The target is a lipid/polyisoprenoid-binding YceI-like domain-containing protein from Myxococcota, possibly just one domain of it.

Target sequence: MSNARCHIFTEKDGLLSKVAHDLRIRVDRFDVKVEGAGDGRQVTATFDPGSLVVETAISKGADNPSALSAKDRAKIEKSIQTDVLDVRRNAEIRFTSKSIEERGAGLVVTGDLTLHGRTRSLTVEARDAGDAWEASVTLHQPDFGIKPFSAMMGTLKVKPDLRVEISVPKSDG

The starting design is a helical minibinder of 83 residues: SRLERRIRATRRYFAALDPGQAAALADAKLEVMQDMLRKGVNTPEARENGRKFAIVTKVFMEVFPQYKGKLAPTYNRLVRALQ

Backbone model:
């Protein structure tokens, strides 16, 4: 089993946000491959949207796992897969690089992300963390035709921007 | 209509709450309405938020009549301020 990690961070919003939670969500099944050498390198990443697991609620910047029961987490996971991402119709998330540039000790990777049936270009900065490459990227859900979660006529919702953090051990790829 | 669809969706959301969730939501709704009244509903944005919140709260009290005592007085003040 690889030590690669992928996490998604969502933030609550709306007039009633105090009864909701910020979330850290783990992607259990994903793969990052680097092929070729030098200027001809290509990065391909695939993510299984059916493998999203609500790992913990976040309160005031700290893990708060007891804020959500196992039943609550299962409801959220089902809602993500059916109502938000529609994984039945969109079974794979894929990133394919178009260019990779070295910048200092890091890499600037530009490529196409296909998510929820839509493809958008994005640029990801990967930093050299010694044993691993680490990247953080902000995604705007409406860019991909995703309606961010909203309830009670928008008085309780999730912010349209979410953050993805990926750590890939250099030994994995 | 779009409004009718959003109201139906809101009613379904409330119907799926457990009692603890409903109680927490009732407390939060009271606090938000009190804050709206303290700040006033004098800007276009504040008025739109107030109208939206009043609709949602009316639906909440229809689904959970046990919270009318807690919410209705403040709800009625909010509705009057929006007129």
């Amino acid at each position: 089993m690889s030590n690669a990690r992928c996490h998604i961070f969502t933030e609550k919003d709306g007039l009633l946000s105090k009864v909701a939670h910020d979330l850290r969500i783990r992607v259990d099944r994903f793969d990052v491959k680097v092929e070729g050498a030098g200027d001809g390198r290509q990065v391909t990443a695939t993510f299984d949207p059916g493998s999203l697991v609500v790992e913990t609620a976040i309160s005031k910047g700290a893990d708060n796992p007891s804020a959500l029961s196992a039943k609550d987490r299962a409801k959220i996971e089902k809602s993500i897969q059916t109502d938000v991402l529609d994984v039945r119709r969109n079974a794979e998330i894929r990133f394919t690089s178009k260019s990779i540039e070295e910048r200092g000790a890091g890499l600037v990777v530009t490529g196409d992300l296909t998510l929820h049936g839509r493809t958008r270009s994005l640029t990801v900065e990967a930093r050299d963390a010694g044993d691993a490459w680490e990247a953080s990227v902000t995604l705007h859900q409406p860019d991909f035709g995703i309606k961010p979660f909203s309830a009670m006529m928008g008085t309780l919702k999730v912010k349209p921007d979410l953050r993805v953090e990926i750590s890939v051990p250099k030994s994995d790829g | 209509s779009r409004l009718e669809r959003r109201i139906r969706a809101t009613r379904r959301y409330f119907a799926a709450l457990d009692p603890g969730q409903a109680a927490a939501l009732a407390d939060a709704k009271l606090e938000v309405m009190q804050d709206m009244l303290r700040k006033g509903v004098n800007t276009p944005e504040a008025r739109e938020n107030g109208r939206k919140f009043a609709i949602v709260t009316k639906v909440f009290m229809e689904v959970f009549p046990q919270y009318k005592g807690k919410l209705a007085p403040t709800y009625n003040r909010l509705v009057r301020a929006l007129q």

The site lies mainly on two largely nonpolar stretches of target loop, one carrying Leu15, Leu16, Lys18 and Val19, the other running from Phe149 to Leu156. The target's Asp72 and Lys75 add a helical patch. All complexes here are computed models, and the binding outcomes are predictions drawn from them, not measurements. Each mutant is made from, and compared with, the best design so far, called the template.

## Mutant 1

Q: On binder helix 2, Lys29 rests against target Leu16 and Glu31 forms a salt bridge with target Lys18. What does K29R+E31W do?

A: The modelled interaction gets far weaker, and no reliable pose emerges. Losing the salt bridge is a plausible cause, but the two edits cannot be judged separately.

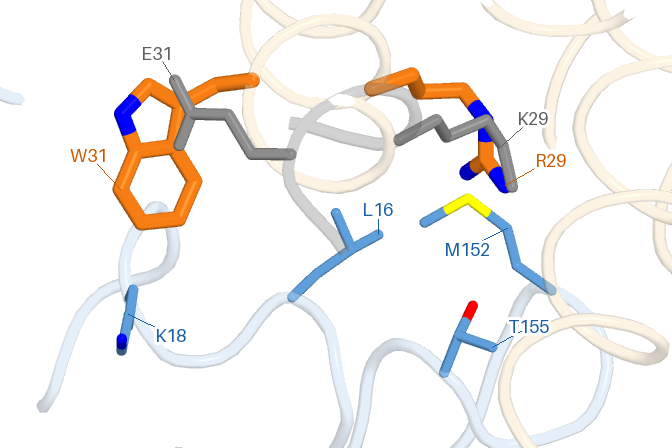
K29R+E31W near target Leu16, Lys18, Met152 and Thr155, with old side chains gray, new ones orange and target residues blue. Each close-up shows one of several predicted models, with close polar atoms joined by dashes; the description keeps to bonds found in a majority of the models.

## Mutant 2

Q: Binder Leu25, on helix 2, touches target Leu16 and Met152, while Lys52, on helix 3, meets target Met153. How does L25K+K52R fare?

A: It greatly weakens the modelled interaction and leaves the binder's placement uncertain. Leu25 spans both target loops, so a charge in that greasy spot may be costly, though K52R could contribute.

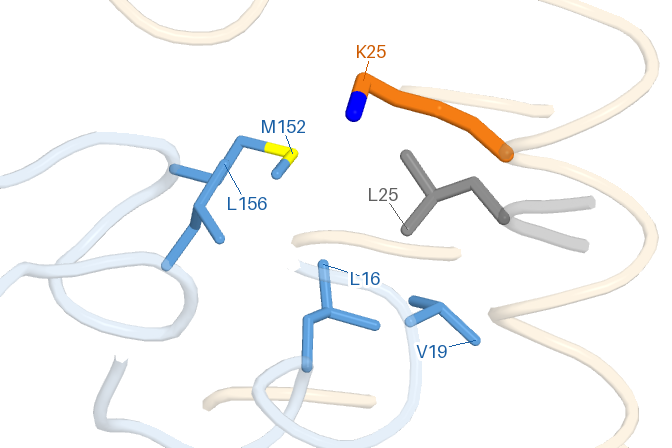
L25K with target Leu16, Val19, Met152 and Leu156.

## Mutant 3

Q: Tyr13 on binder helix 1 lies against target Ala151 and Met152. What happens when Y13W enlarges the ring?

A: The modelled interaction gets weaker. Tryptophan keeps those neighbours and reaches target Leu156, and binder Met36 picks up target Leu15, so the contacts do not explain the loss.

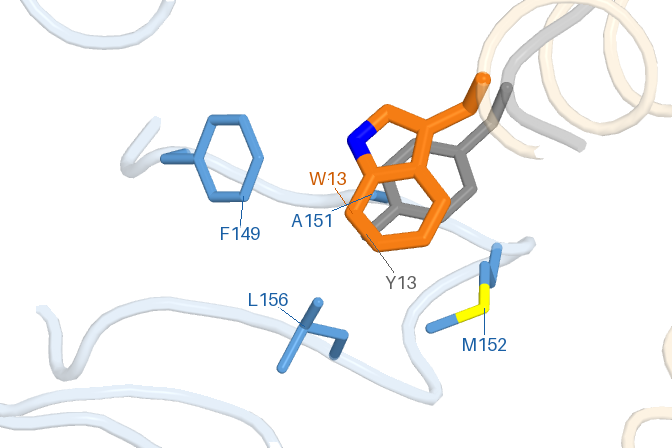
Y13W beside target Phe149, Ala151, Met152 and Leu156.

## Mutant 4

Q: Binder Arg6, on helix 1, lies along target Met153 and hydrogen-bonds to its backbone, while Ala28, on helix 2, touches target Lys18. What follows from R6F+A28N?

A: A much weaker modelled interaction results, with no dependable pose. Phenylalanine cannot supply arginine's hydrogen bond, which may matter, but the asparagine's share is unknown.

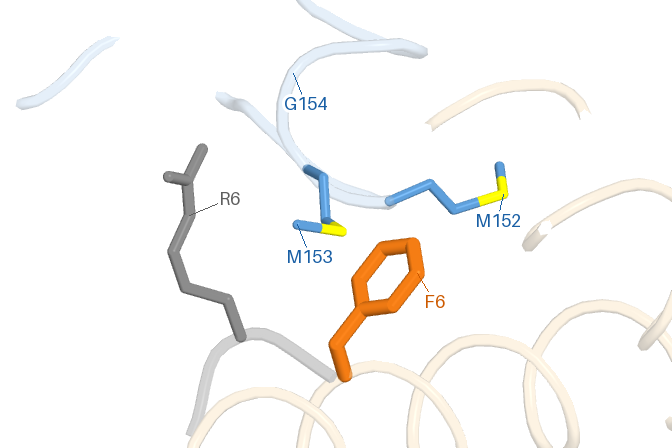
R6F with target Met152, Met153 and Gly154.

## Mutant 5

Q: Thr10 on binder helix 1 sits against target Met152. What is the effect of T10Y?

A: The modelled interaction weakens sharply, and the binder cannot be placed with confidence. Tyrosine is probably too large for the space threonine occupies beside the methionine.

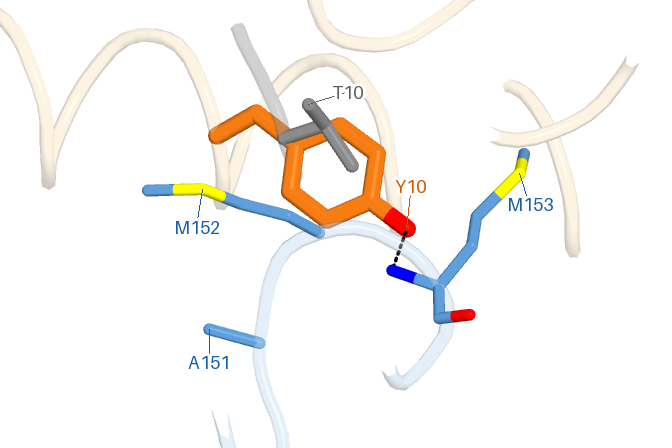
T10Y next to target Ala151, Met152 and Met153.

## Mutant 6

Q: On binder helix 3, Asn49 contacts target Leu15 and Lys52 contacts target Met153. What comes of making both aromatic with N49W+K52Y?

A: This pair leaves the modelled interaction far weaker and the pose unresolved. One or both rings may crowd the target loops away from the helix.

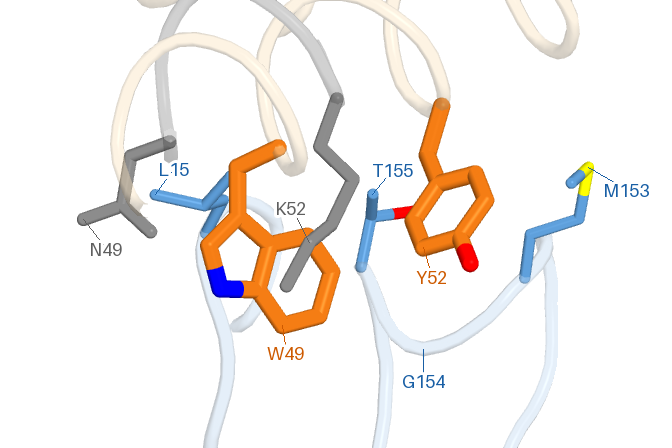
N49W+K52Y with target Leu15, Met153, Gly154 and Thr155.

## Mutant 7

Q: Phe53 on binder helix 3 nestles among target Leu15, Leu16 and Thr155. How does F53R compare?

A: The modelled interaction is much weaker, and there is no trustworthy pose to inspect. A charged side chain likely makes a poor partner for the leucines, which cannot replace the water it sheds on burial.

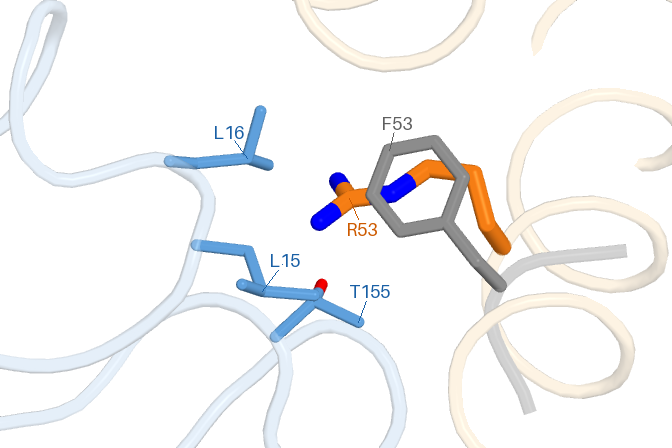
F53R near target Leu15, Leu16 and Thr155.

## Mutant 8

Q: Binder Arg6 holds target Met153 by packing and a hydrogen bond, and binder Phe53 meets target Leu15, Leu16 and Thr155. What does R6P+F53W bring?

A: It weakens the modelled interaction. Pro6 only grazes Met153, and Trp53 keeps Leu16 and Thr155 but loses Leu15. Binder Leu3 and Lys29 also let go of target Met153 and Leu16, respectively. Looser contact with both loops is the likely cause, and either edit could be responsible.

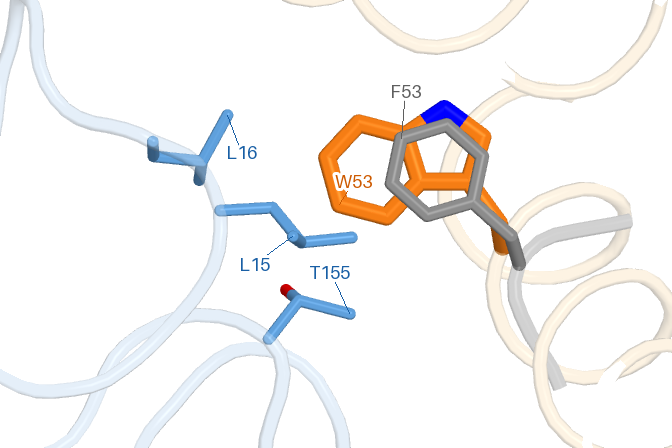
F53W with target Leu15, Leu16 and Thr155.

## Mutant 9

Q: Y13R puts a charge where binder Tyr13 touches target Ala151 and Met152. Which way does the prediction move?

A: Toward a weaker modelled interaction. Arginine retains those contacts and adds target Phe149, while binder Met36 gains target Leu15 and binder Ala28 loses target Lys18. Since tryptophan also falls short, tyrosine's particular size and shape may suit this spot.

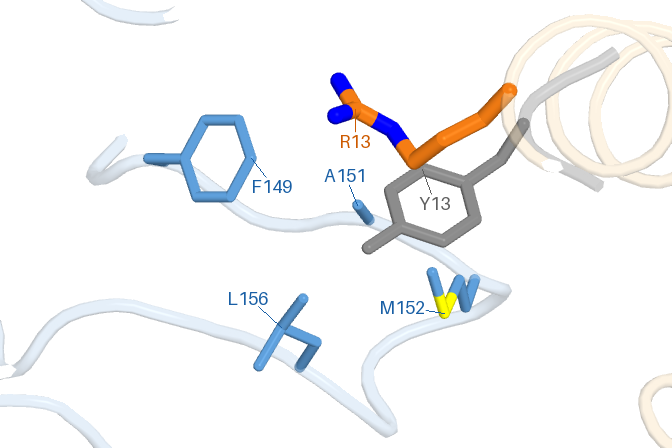
Y13R beside target Phe149, Ala151, Met152 and Leu156.

## Mutant 10

Q: Binder Glu31 pairs with target Lys18, and Ile55 on binder helix 3 leans on target Met153. What about E31V+I55K?

A: The modelled interaction becomes weaker. Val31 hardly reaches Lys18, though Lys55 still lies against Met153. Binder Leu3 and Ala28 lose their contacts, and binder Met36 gains target Leu15. The missing salt bridge, the new charge beside a methionine, or both may account for the result.

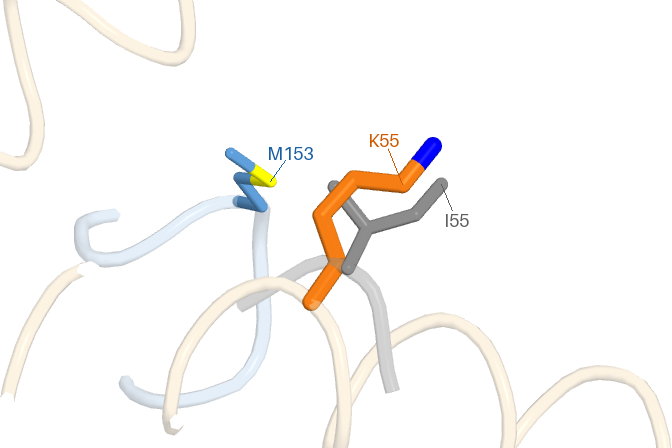
I55K with target Met153.

## Mutant 11

Q: On binder helix 2, Ala28 touches target Lys18 and Met36 just brushes target Leu15. How does A28M+M36F turn out?

A: The modelled interaction comes out far weaker, without a convincing pose. Both edits add bulk, and this face of the helix may lack room for one or both.

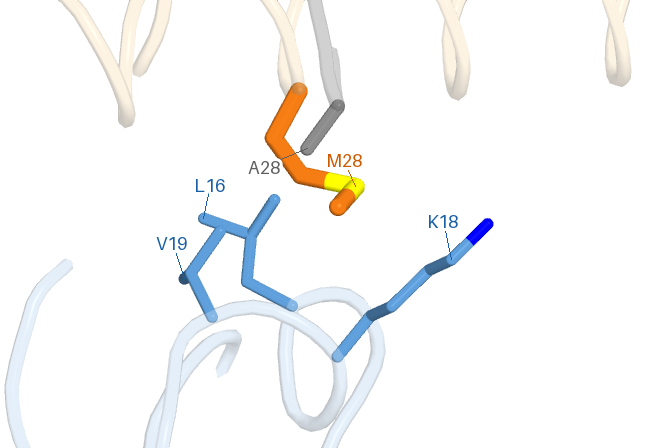
A28M near target Leu16, Lys18 and Val19.

## Mutant 12

Q: Phe14 on binder helix 1 presses against target Met152. What happens with F14I?

A: The modelled interaction gets stronger, and F14I is carried forward in a new template. Ile14 still meets Met152, while binder Met36 gains target Leu15 and binder Leu3 loses target Met153. Those shifts also occur in weaker mutants, so a likelier reason is that the smaller nonpolar side chain fits better around Met152.

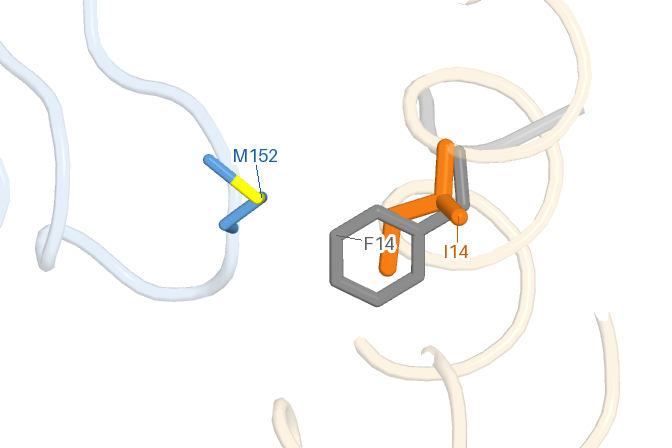
F14I with target Met152.

## Mutant 13

Q: In this template, binder Ala28 makes only glancing contact with target Leu16 and Val19. What does A28P do?

A: The modelled interaction stays about the same, so the template keeps alanine. Pro28 touches target Lys18 and Val19, and binder Leu25 trades target Leu16 for Val19. The gains may be offset by that loss or by proline's usual cost in a helix.

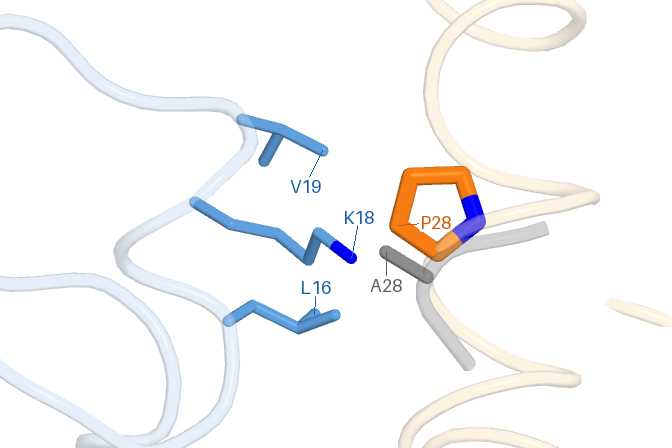
A28P beside target Leu16, Lys18 and Val19.

## Mutant 14

Q: Binder Asn49 rests on target Leu15. How does N49D, which adds a negative charge, compare?

A: It leaves the modelled interaction essentially unchanged and is not kept. Asp49 touches Leu15 too, suggesting that shape matters more than charge here.

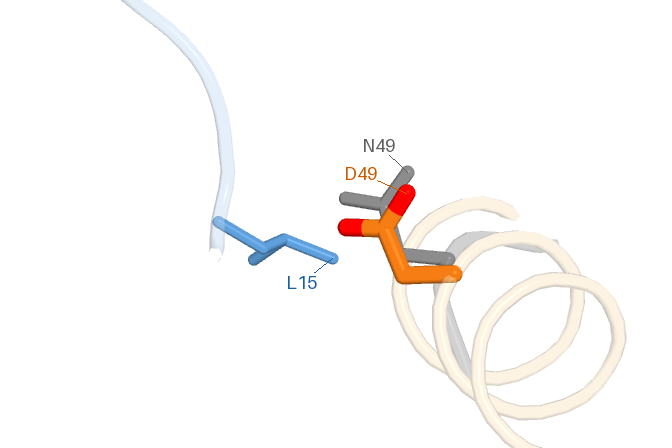
N49D with target Leu15.

## Mutant 15

Q: In the template, binder Lys29 scarcely reaches target Leu16, and binder Phe53 contacts target Leu15 and Leu16. What is the effect of K29I+F53M?

A: The modelled interaction strengthens, and both edits join F14I in the template. Ile29 settles against Leu16, Met53 keeps both leucines, and binder Leu25 adds target Val19. A branched nonpolar residue and a flexible one may together enclose the leucines more snugly, but neither can be credited alone.

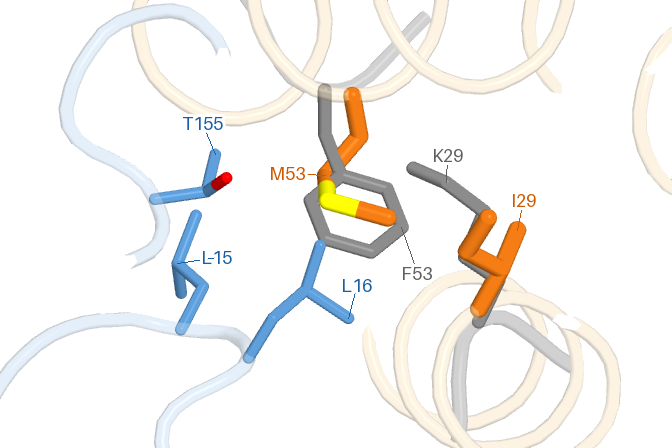
K29I+F53M near target Leu15, Leu16 and Thr155.

## Mutant 16

Q: Binder Met53 lies against target Leu15 and Leu16. What follows from M53Y?

A: The modelled interaction gets far weaker, so methionine stays. Tyr53 hydrogen-bonds to the backbone of both leucines and touches them and target Thr155. However, binder Met36 loses target Leu15, and binder Lys52 and Val56 lose target Met153. Accommodating the rigid ring and its hydroxyl seems to disturb packing across the site.

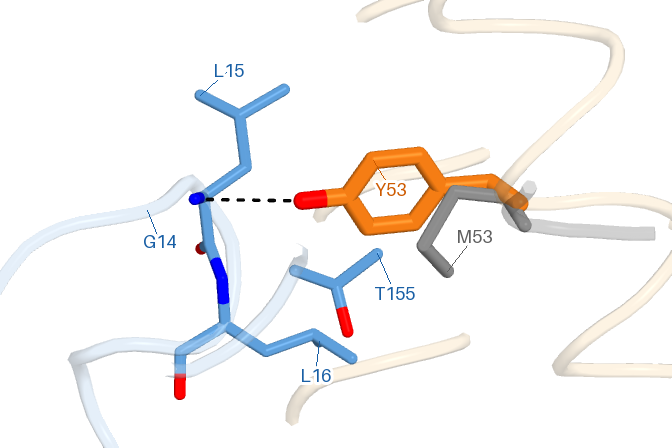
M53Y with target Gly14, Leu15, Leu16 and Thr155.

## The overall best design

Mutant 15, carrying F14I+K29I+F53M, ranks highest, with a confidently predicted interface and a modelled interaction far stronger than the starting design's.

Its sequence: SRLERRIRATRRYIAALDPGQAAALADAILEVMQDMLRKGVNTPEARENGRKMAIVTKVFMEVFPQYKGKLAPTYNRLVRALQ

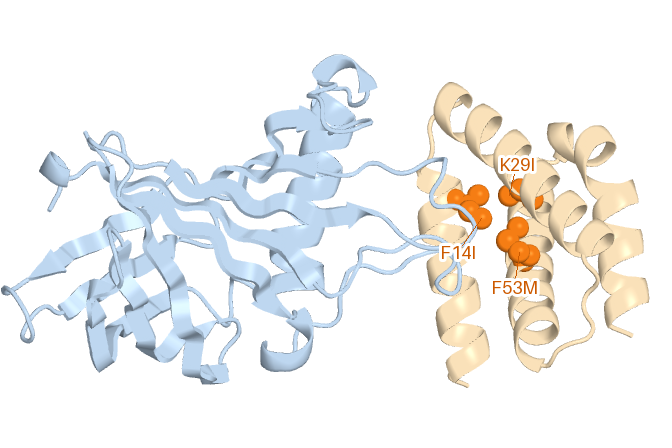
The whole final complex, with the target pale blue, the binder pale orange and the side chains of F14I+K29I+F53M as orange spheres.

The predictions favor a closely fitted nonpolar surface around both target loops. Target Met152 is surrounded by binder Thr10, Tyr13, Ile14, Leu25 and Val56, with a small residue preferred at 10, tyrosine at 13 and a branched aliphatic one at 14. Target Leu15 and Leu16 are covered by the nonaromatic, hydrophobic binder residues Leu25, Ile29, Val32, Met36 and Met53, alongside a compact asparagine or aspartate at 49. Target Met153 lies against binder Arg6, Lys52, Ile55 and Val56.

Polar contacts complete the modelled interface. Binder Arg6 hydrogen-bonds to the backbone of target Met153 and binder Glu31 pairs with target Lys18. Both look worth keeping, although neither is edited alone. Binder Gln21 and the backbone of binder Ala16 hydrogen-bond to target Asp72 and Lys75, respectively, and binder Asp18 sits near the like charge of Asp72, but no mutant tests this patch.

The predictions disfavor charge among the target's leucines, a large ring at binder position 10, tyrosine at 53 and, less certainly, extra bulk at 28, 36, 49 and 52. They also suggest that new contacts or hydrogen bonds count for little when the surrounding packing suffers.